Our target is the cobalamin biosynthesis protein from Bacillales, possibly a single domain of it.

Target sequence: MNLEGFSKHLLICNGATCTRNGAEEVTETIREEVKKLELQNEIHTTKTLCNGQCKHGPIVVLYPHGTWYKKMNKEKSEELIRQLKEERSVNLDSELYYHDCKTFKNHESER

Starting binder, a nanobody numbered sequentially from its first residue: QVQLQESGGGLVQAGGSLRLSCAASGTISSILIAGWYRQAPGKEREFVATIFINGLTNYADSVKGRFTISRDNAKNTVYLQMNSLKPEDTAVYYCAVILLSDGDENYWGQGTQVTVSS

Structure prediction before any mutation:
Amino acid sequence: MNLEGFSKHLLICNGATCTRNGAEEVTETIREEVKKLELQNEIHTTKTLCNGQCKHGPIVVLYPHGTWYKKMNKEKSEELIRQLKEERSVNLDSELYYHDCKTFKNHESER
Amino acid sequence: QVQLQESGGGLVQAGGSLRLSCAASGTISSILIAGWYRQAPGKEREFVATIFINGLTNYADSVKGRFTISRDNAKNTVYLQMNSLKPEDTAVYYCAVILLSDGDENYWGQGTQVTVSS
């Protein structure tokens, strides 16, 4: 996997509980929408193990922003990618965690 | 070609402590997500703790306040400090990682036995 040139990385939880709650559909929807909107060179996606929040799943994490989205579904997945294409603040009413802009600067500077 | 080597397991009395280590070697840059999972006899493998490349950690409710996950990115090593151990913590503990440079591939260790006697 080569992340050079990507501005965003979506981590899509596919642990056992998230899968039972529909994470495969979330993964496919995100990947299809990235293709439809021609974002394949801007947004990379990775399926991940259980990340400890699967009871709120399906979980998607947006890097480098650090926002965690809970209870993802097909509609929210489509809307996420549309809002990322517009490069406006993402508002899905599904945020579990957010980054406050003042922490983890080393992660942002290493790319 | 990533290999994970776990260490630190063993037998300990209830109330005791153990520290597990998981060293990643091979052709790797950075660990994106690392985690500890455990499997007791007759049960499914269950989540214990994860740590993300940005430092965020998550814990199973049953271990919060007793276990601490940490990482040393320079050594590609992940640790699990286990305090106040209980007999119900007895299990084989597995380390797993996802690397920043790899796609959807998950790497697992062989597991290390932790046995907590009452």

Every structure and every effect described here was computed by a structure prediction model, and none has been tested by experiment.

The first candidate carries two substitutions, Ile53 to Tyr in CDR2 and Ser101 to Asn in CDR3. The complex between the target and this double variant is predicted to bind about as tightly as the baseline, which for now is the starting nanobody. Tyr brings an aromatic ring and a hydroxyl where Ile was purely greasy, and Asn is a larger polar residue than Ser. The model cannot place either version on the target with confidence, so there are no contacts to compare and the result stays unexplained. The baseline remains the starting design.

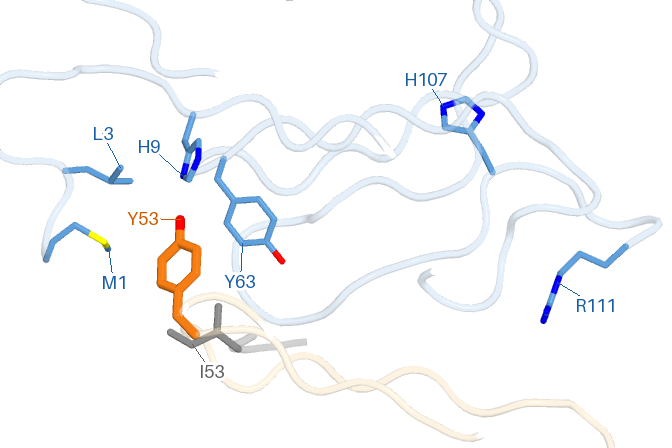
Ile53 to Tyr, with the old side chain in gray, the new one in orange and the target's residues in blue, among them Met1, Leu3, His9 and Tyr63. Each close-up shows one of several predicted models, with close polar atoms joined by dashes; only those that persist from model to model count as bonds in the text.

Next come Phe52 to Tyr and Asn54 to Thr, both in CDR2. Together they are likely, relative to the baseline, to be neutral for binding the target, at least as modelled. The first substitution adds a hydroxyl to an aromatic ring; the second exchanges one small polar side chain for another. Both are mild changes, which may be why little happens, but again neither version is placed reliably enough to show what these residues touch. The starting design is kept.

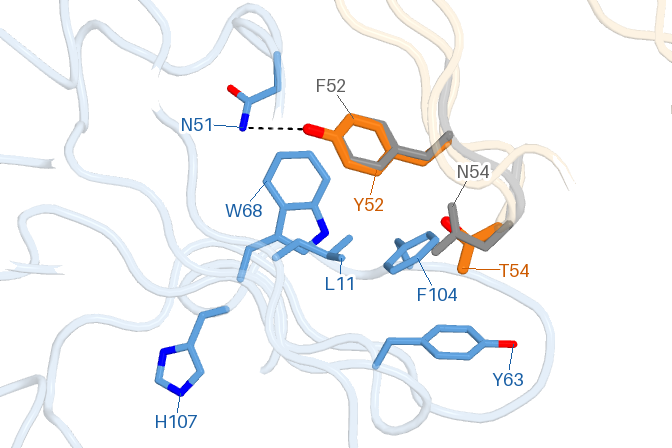
Phe52 to Tyr and Asn54 to Thr, drawn with the target's Leu11, Asn51, Tyr63 and Trp68.

Now consider Leu32 to His in CDR1, paired with Gly55 to Phe in CDR2. The pair is a predicted loss for binding. One substitution replaces a greasy side chain with a polar ring; the other puts a bulky aromatic where there was no side chain at all. Either could do harm, and with no dependable pose before or after, we cannot say which does. The baseline is unchanged.

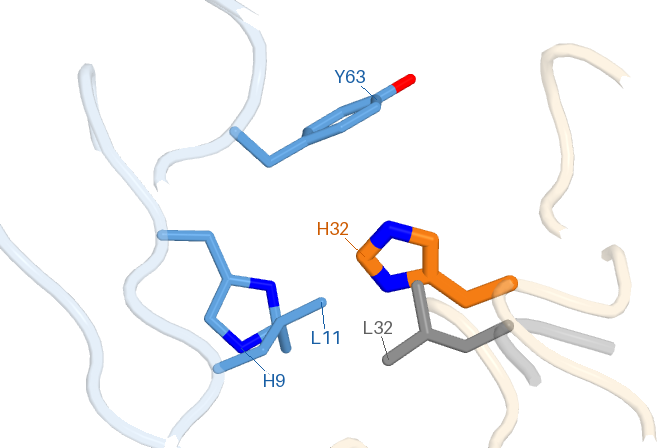
Leu32 to His, drawn with the target's His9, Leu11 and Tyr63.

The next candidate swaps two greasy residues for the same polar one: Ile33 to Gln in CDR1 and Leu56 to Gln in CDR2. With these substitutions, the binder appears, in the model, to bind the target more tightly. There is now a pose to read. The side chain of Gln33 hydrogen-bonds to the backbone of the target's Leu49 and Cys50 while resting against Leu49. Gln56 hydrogen-bonds to the target's Tyr63 and lies along Trp68. A plausible reason is that Gln can form hydrogen bonds that Ile and Leu side chains cannot. The two arrived together, so they share the credit, and this double variant becomes the baseline.

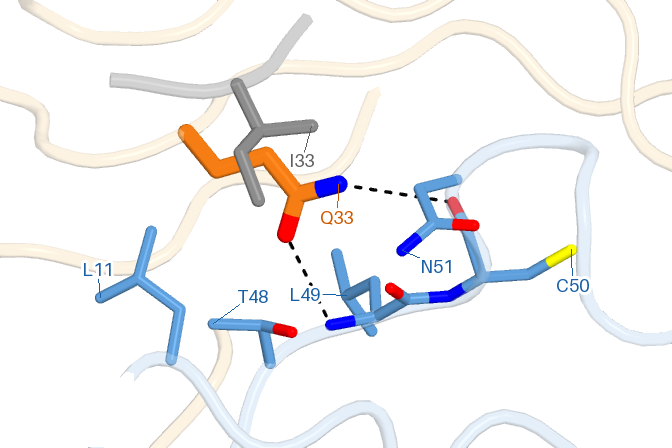
Ile33 to Gln, drawn with the target's Leu11, Thr48, Leu49, Cys50 and Asn51.

Let's talk about Leu32 to Val in CDR1 and Ile98 to Val in CDR3. Together they are predicted to help binding to the target. Both trim a greasy side chain slightly. Val32 keeps all the neighbors Leu32 had, the target's His9, Leu11 and Thr46. Val98 holds on to Leu49 but gives up Thr48. Elsewhere, the binder's Leu100 now reaches the target's Met1 and Asn2, while Asn106 loses its contact with Leu49. Perhaps the slimmer side chains let CDR3 settle better, though the contacts do not prove it or divide the credit. Both substitutions are carried forward.

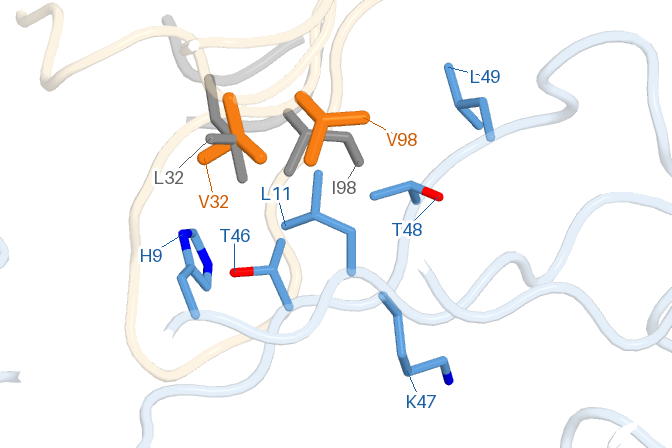
Leu32 to Val and Ile98 to Val, drawn with the target's His9, Leu11, Thr46, Lys47, Thr48 and Leu49.

In this candidate, Thr50 to Lys in CDR2 joins Leu100 to Ser in CDR3. The complex between the target and this variant is predicted to bind far less tightly than the baseline. Before the change, Thr50 touches the target's Asn51, and Leu100 sits against Met1, Asn2 and Leu3. Afterward, the model no longer finds a reliable pose. Ser is too small and polar to replace Leu's greasy contacts, which probably contributes, but the new Lys may be equally to blame. The baseline stays as it was.

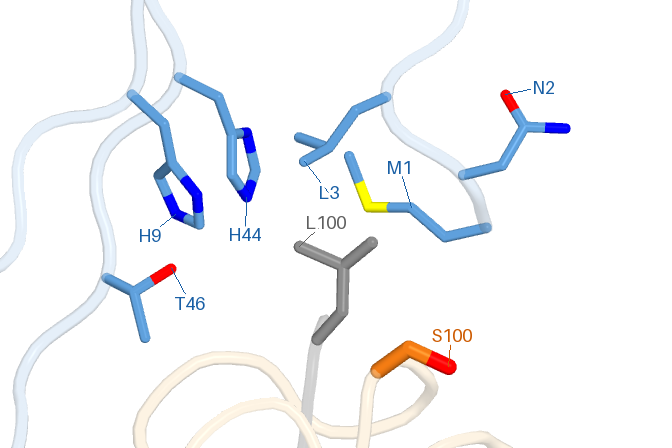
Leu100 to Ser, with the variant laid onto the earlier design's pose, near the target's Met1, Asn2, Leu3, His9, His44 and Thr46.

A single substitution follows: Asn106 to Asp in CDR3. It is likely, relative to the baseline, to be strongly detrimental to binding the target, according to the model. The two side chains are nearly the same size, but Asp normally carries a negative charge. Asn106 has only a marginal contact with the target's Leu49, and with Asp the confident pose disappears. Placing a charge near a greasy residue may be costly, yet so slight a contact does not really account for so large a drop. Asn106 is retained.

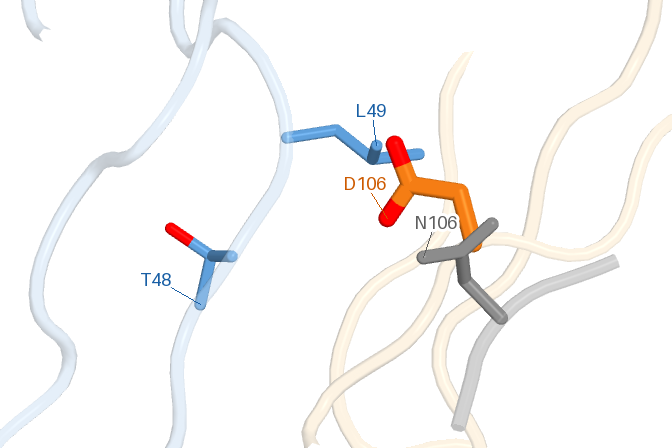
Asn106 to Asp, with the variant laid onto the earlier design's pose, near the target's Thr48 and Leu49.

Two more CDR3 positions change together here: Val98 to Gln and Asp104 to Glu. The pair is a predicted loss for binding. Val98 rests against the target's Leu49; Gln98 leaves it for Thr46 and Lys47. Asp104 forms a salt bridge with the target's Arg31 and a hydrogen bond to the backbone of Lys47. Glu104 keeps the salt bridge and adds one with Lys47, but the backbone hydrogen bond is gone. Losing a greasy contact and a hydrogen bond may outweigh the extra salt bridge, though the two effects cannot be separated. The baseline is unchanged.

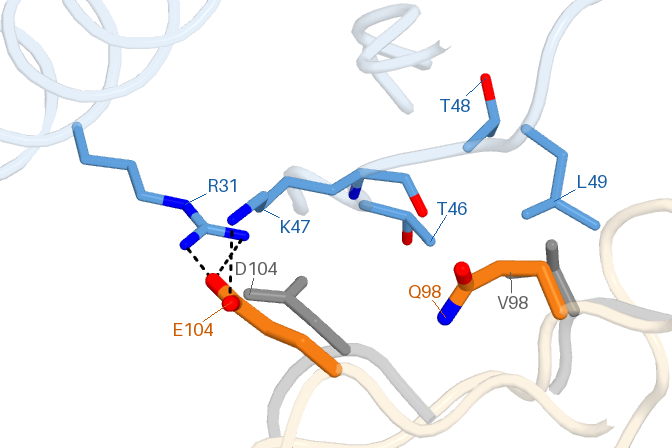
Val98 to Gln and Asp104 to Glu, drawn with the target's Arg31, Thr46, Lys47, Thr48 and Leu49.

Here only one residue changes, Phe52 to Leu in CDR2. With Leu52, the binder appears, in the model, to bind the target more tightly. Phe52 touches the target's Leu11, Asn51, Tyr63 and Trp68; Leu52 keeps all of these except Asn51. Nearby, the binder's Gln56 gains a hydrogen bond to Trp68. The smaller side chain, still greasy, may fit this patch with less crowding and leave Gln56 better placed. Because the substitution stands alone, the predicted gain belongs to it, and Leu52 enters the baseline.

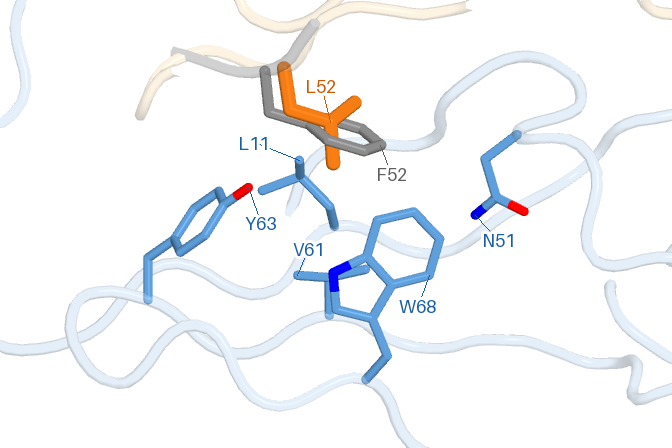
Phe52 to Leu, drawn with the target's Leu11, Asn51, Val61, Tyr63 and Trp68.

Let's talk about Leu52 to Phe, which restores the earlier CDR2 residue, together with Asp102 to Tyr in CDR3. The pair is predicted to hurt binding to the target. Phe52 recovers its contact with the target's Asn51, but Gln56 no longer touches Tyr63 and Asn58 loses its hydrogen bond to Gln53. Tyr102 still rests on Met1, just as Asp102 did. The result agrees with the preceding comparison, in which Leu was preferred to Phe, although Tyr102 may also play a part. Leu52 and Asp102 stay.

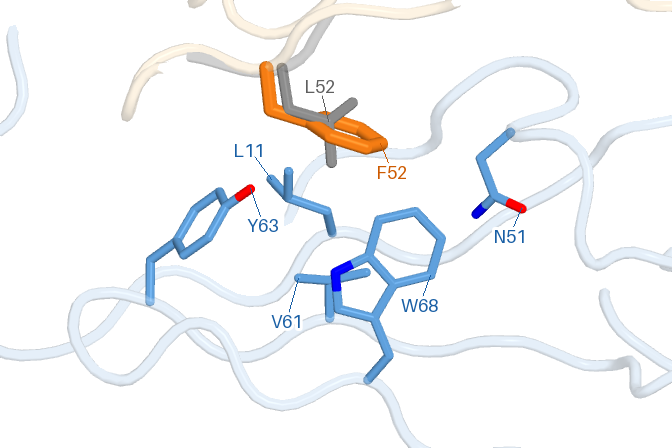
Leu52 to Phe, drawn with the target's Leu11, Asn51, Val61, Tyr63 and Trp68.

The next pair is Val32 to Ala in CDR1 and Ser101 to Leu in CDR3. The complex between the target and this variant is predicted to bind less tightly than the baseline. Val32 touches the target's His9, Leu11 and Thr46; Ala32 has only a faint contact with Thr46. Ser101 uses its backbone to hydrogen-bond with His44, and Leu101 gives that up for contact with Met1. Ala is probably too small to fill Val's place, but the change at 101 may matter as well. Neither substitution is kept.

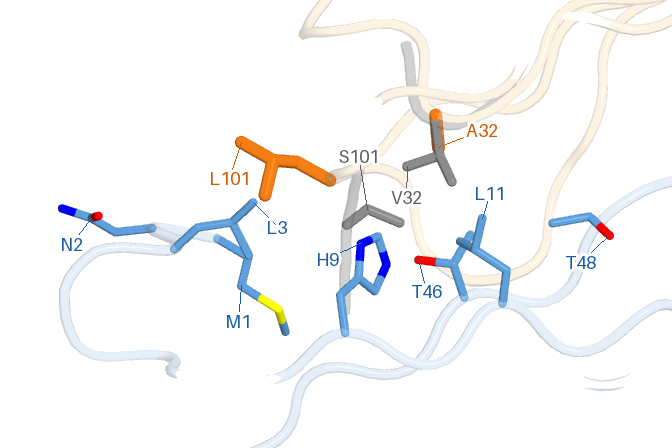
Val32 to Ala and Ser101 to Leu, drawn with the target's Met1, Asn2, Leu3, His9, Leu11, Thr46 and Thr48.

Gln33 to Tyr in CDR1 is now combined with Asp104 to Glu in CDR3. The combination is likely, relative to the baseline, to be strongly detrimental to binding the target, as modelled. Tyr33 touches the target's Thr48, Leu49 and Cys50, and keeps a hydrogen bond to the backbone of Cys50 but not to that of Leu49. Glu104 holds its salt bridge with Arg31 yet loses both its contact with Lys47 and the hydrogen bond to that residue's backbone. Glu's longer side chain may suit this spot poorly, but the pair alone cannot settle the matter. The baseline stands.

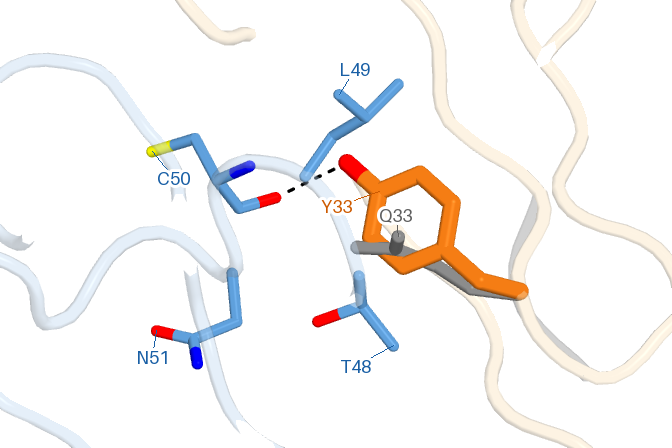
Gln33 to Tyr, drawn with the target's Thr48, Leu49, Cys50 and Asn51.

Gln33 to Tyr appears again, this time with Asn54 to Gly in CDR2. The pair is predicted to be binding-neutral. Tyr33 makes the same contacts as in the previous candidate. Asn54 hydrogen-bonds to the target's Tyr63, whereas Gly54, having no side chain, scarcely meets it. Tyr33 therefore seems tolerable in this setting, which casts more suspicion on Glu104 in the previous pair, unless Gly54 is offsetting a cost. Gln33 and Asn54 both remain in the baseline.

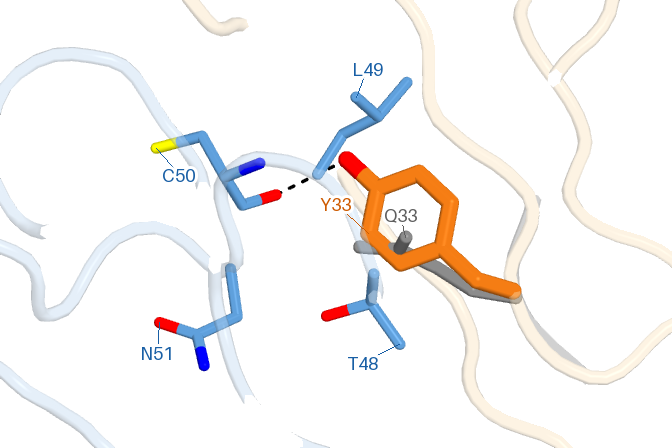
Gln33 to Tyr in the candidate that also carries Asn54 to Gly, drawn with the target's Thr48, Leu49, Cys50 and Asn51.

This candidate has Leu52 to Arg in CDR2 and Ser101 to Pro in CDR3. With them, the binder appears, in the model, to bind the target far less tightly. Leu52 sits against the target's Leu11, Tyr63 and Trp68, and Ser101 makes its backbone hydrogen bond to His44. The variant has no reliable pose in which to trace either contact. A charged Arg is a poor match for a largely greasy and aromatic patch, and Pro restricts the backbone; either could be responsible. The baseline is unchanged.

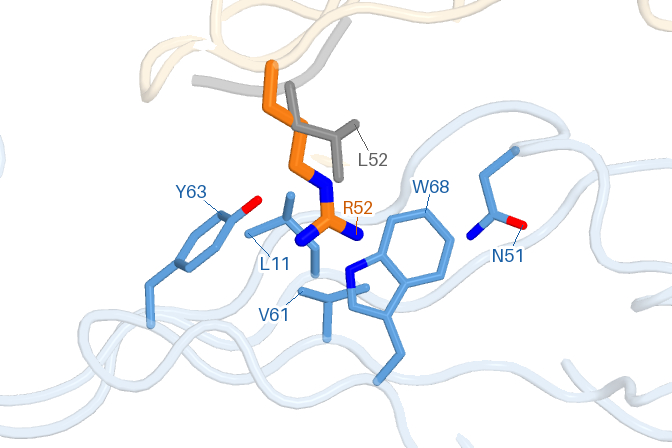
Leu52 to Arg, with the variant laid onto the earlier design's pose, near the target's Leu11, Asn51, Val61, Tyr63 and Trp68.

Let's talk about Asn54 to Gly in CDR2 and Glu105 to Leu in CDR3. Together they are predicted to help binding to the target. On contacts alone this is puzzling: Gly54 loses the hydrogen bond to the target's Tyr63, and residue 105 has no lasting contact either as Glu or as Leu. The one visible gain is the binder's Leu100 reaching His44. That hardly explains the improvement, and the pair does not show which substitution matters. Both join the baseline.

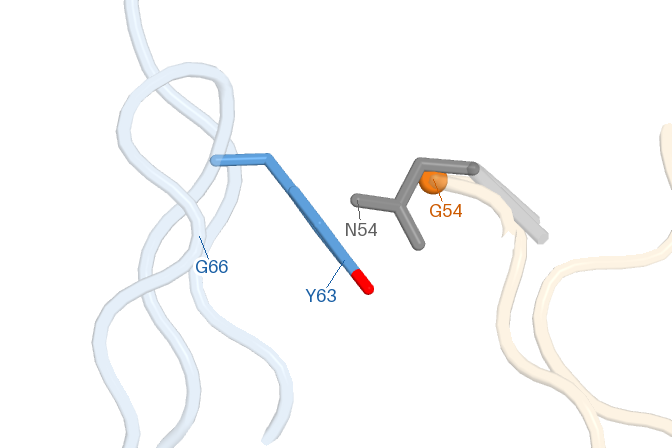
Asn54 to Gly, drawn with the target's Tyr63 and Gly66.

Consider Ser29 to His in CDR1 with Asn58 to Tyr in CDR2. The complex between the target and this variant is predicted to bind less tightly than the baseline. Residue 29 has no steady contact in either form. Asn58 hydrogen-bonds to the target's Gln53 and to the backbone of Asn51; Tyr58 keeps the first, loses the second and gains contact with Gly52. The binder's Gln56 also loses touch with Gly66 and Trp68. The bulkier Tyr may disturb its surroundings, though His29 cannot be excluded. Neither substitution is carried forward.

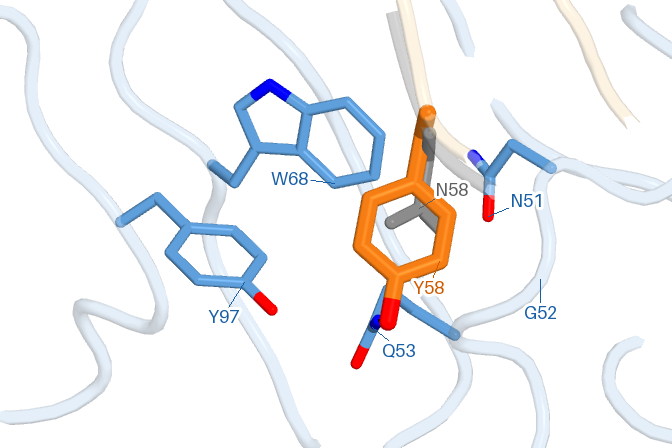
Asn58 to Tyr, drawn with the target's Asn51, Gly52, Gln53, Trp68 and Tyr97.

The best design overall is therefore the one that took on Gly54 and Leu105, and it is predicted to bind far better than the starting nanobody.

Final binder sequence: QVQLQESGGGLVQAGGSLRLSCAASGTISSIVQAGWYRQAPGKEREFVATILIGGQTNYADSVKGRFTISRDNAKNTVYLQMNSLKPEDTAVYYCAVVLLSDGDLNYWGQGTQVTVSS

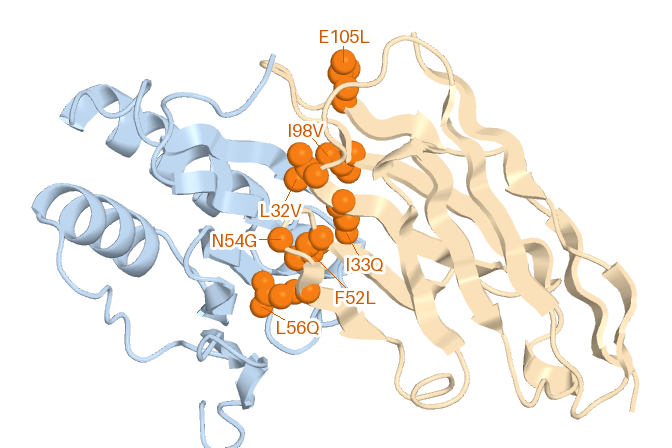
The whole final complex, with the target in pale blue, the binder in pale orange and the side chains that differ from the start shown as orange spheres.

What does this target want from a binder? The predictions favor modest greasy side chains at several positions. At 52, Leu does better than Phe when tested alone, and Arg appears in a pair that fails badly. At 32, Val suits the target's His9, Leu11 and Thr46; Leu, His and Ala each fare worse, though always alongside another change. Val at 98 and Leu at 100 meet Leu49 and the target's first residues, and polar replacements there appear only in losing pairs.

Polar side chains matter where the target offers hydrogen bonds. Gln33 reaches the backbone of Leu49 and Cys50, although Tyr may be tolerated. Gln56 meets Tyr63, Gly66 and Trp68, and Asn58 meets Asn51 and Gln53. Asp104 pairs with Arg31 and Lys47; Glu in its place occurs in two losing pairs, so the shorter acid looks safer. Asn106 should stay uncharged, since Asp alone is predicted to be very costly.

The predictions also advise against bulk at 58 and changes at Ser101 once its backbone bond to His44 has formed, though both warnings rest on paired substitutions. Gly54 and Leu105 are worth keeping as a pair, with their reason still open. Counting contacts is not enough: Leu52 touches fewer target residues than Phe52 and is still preferred.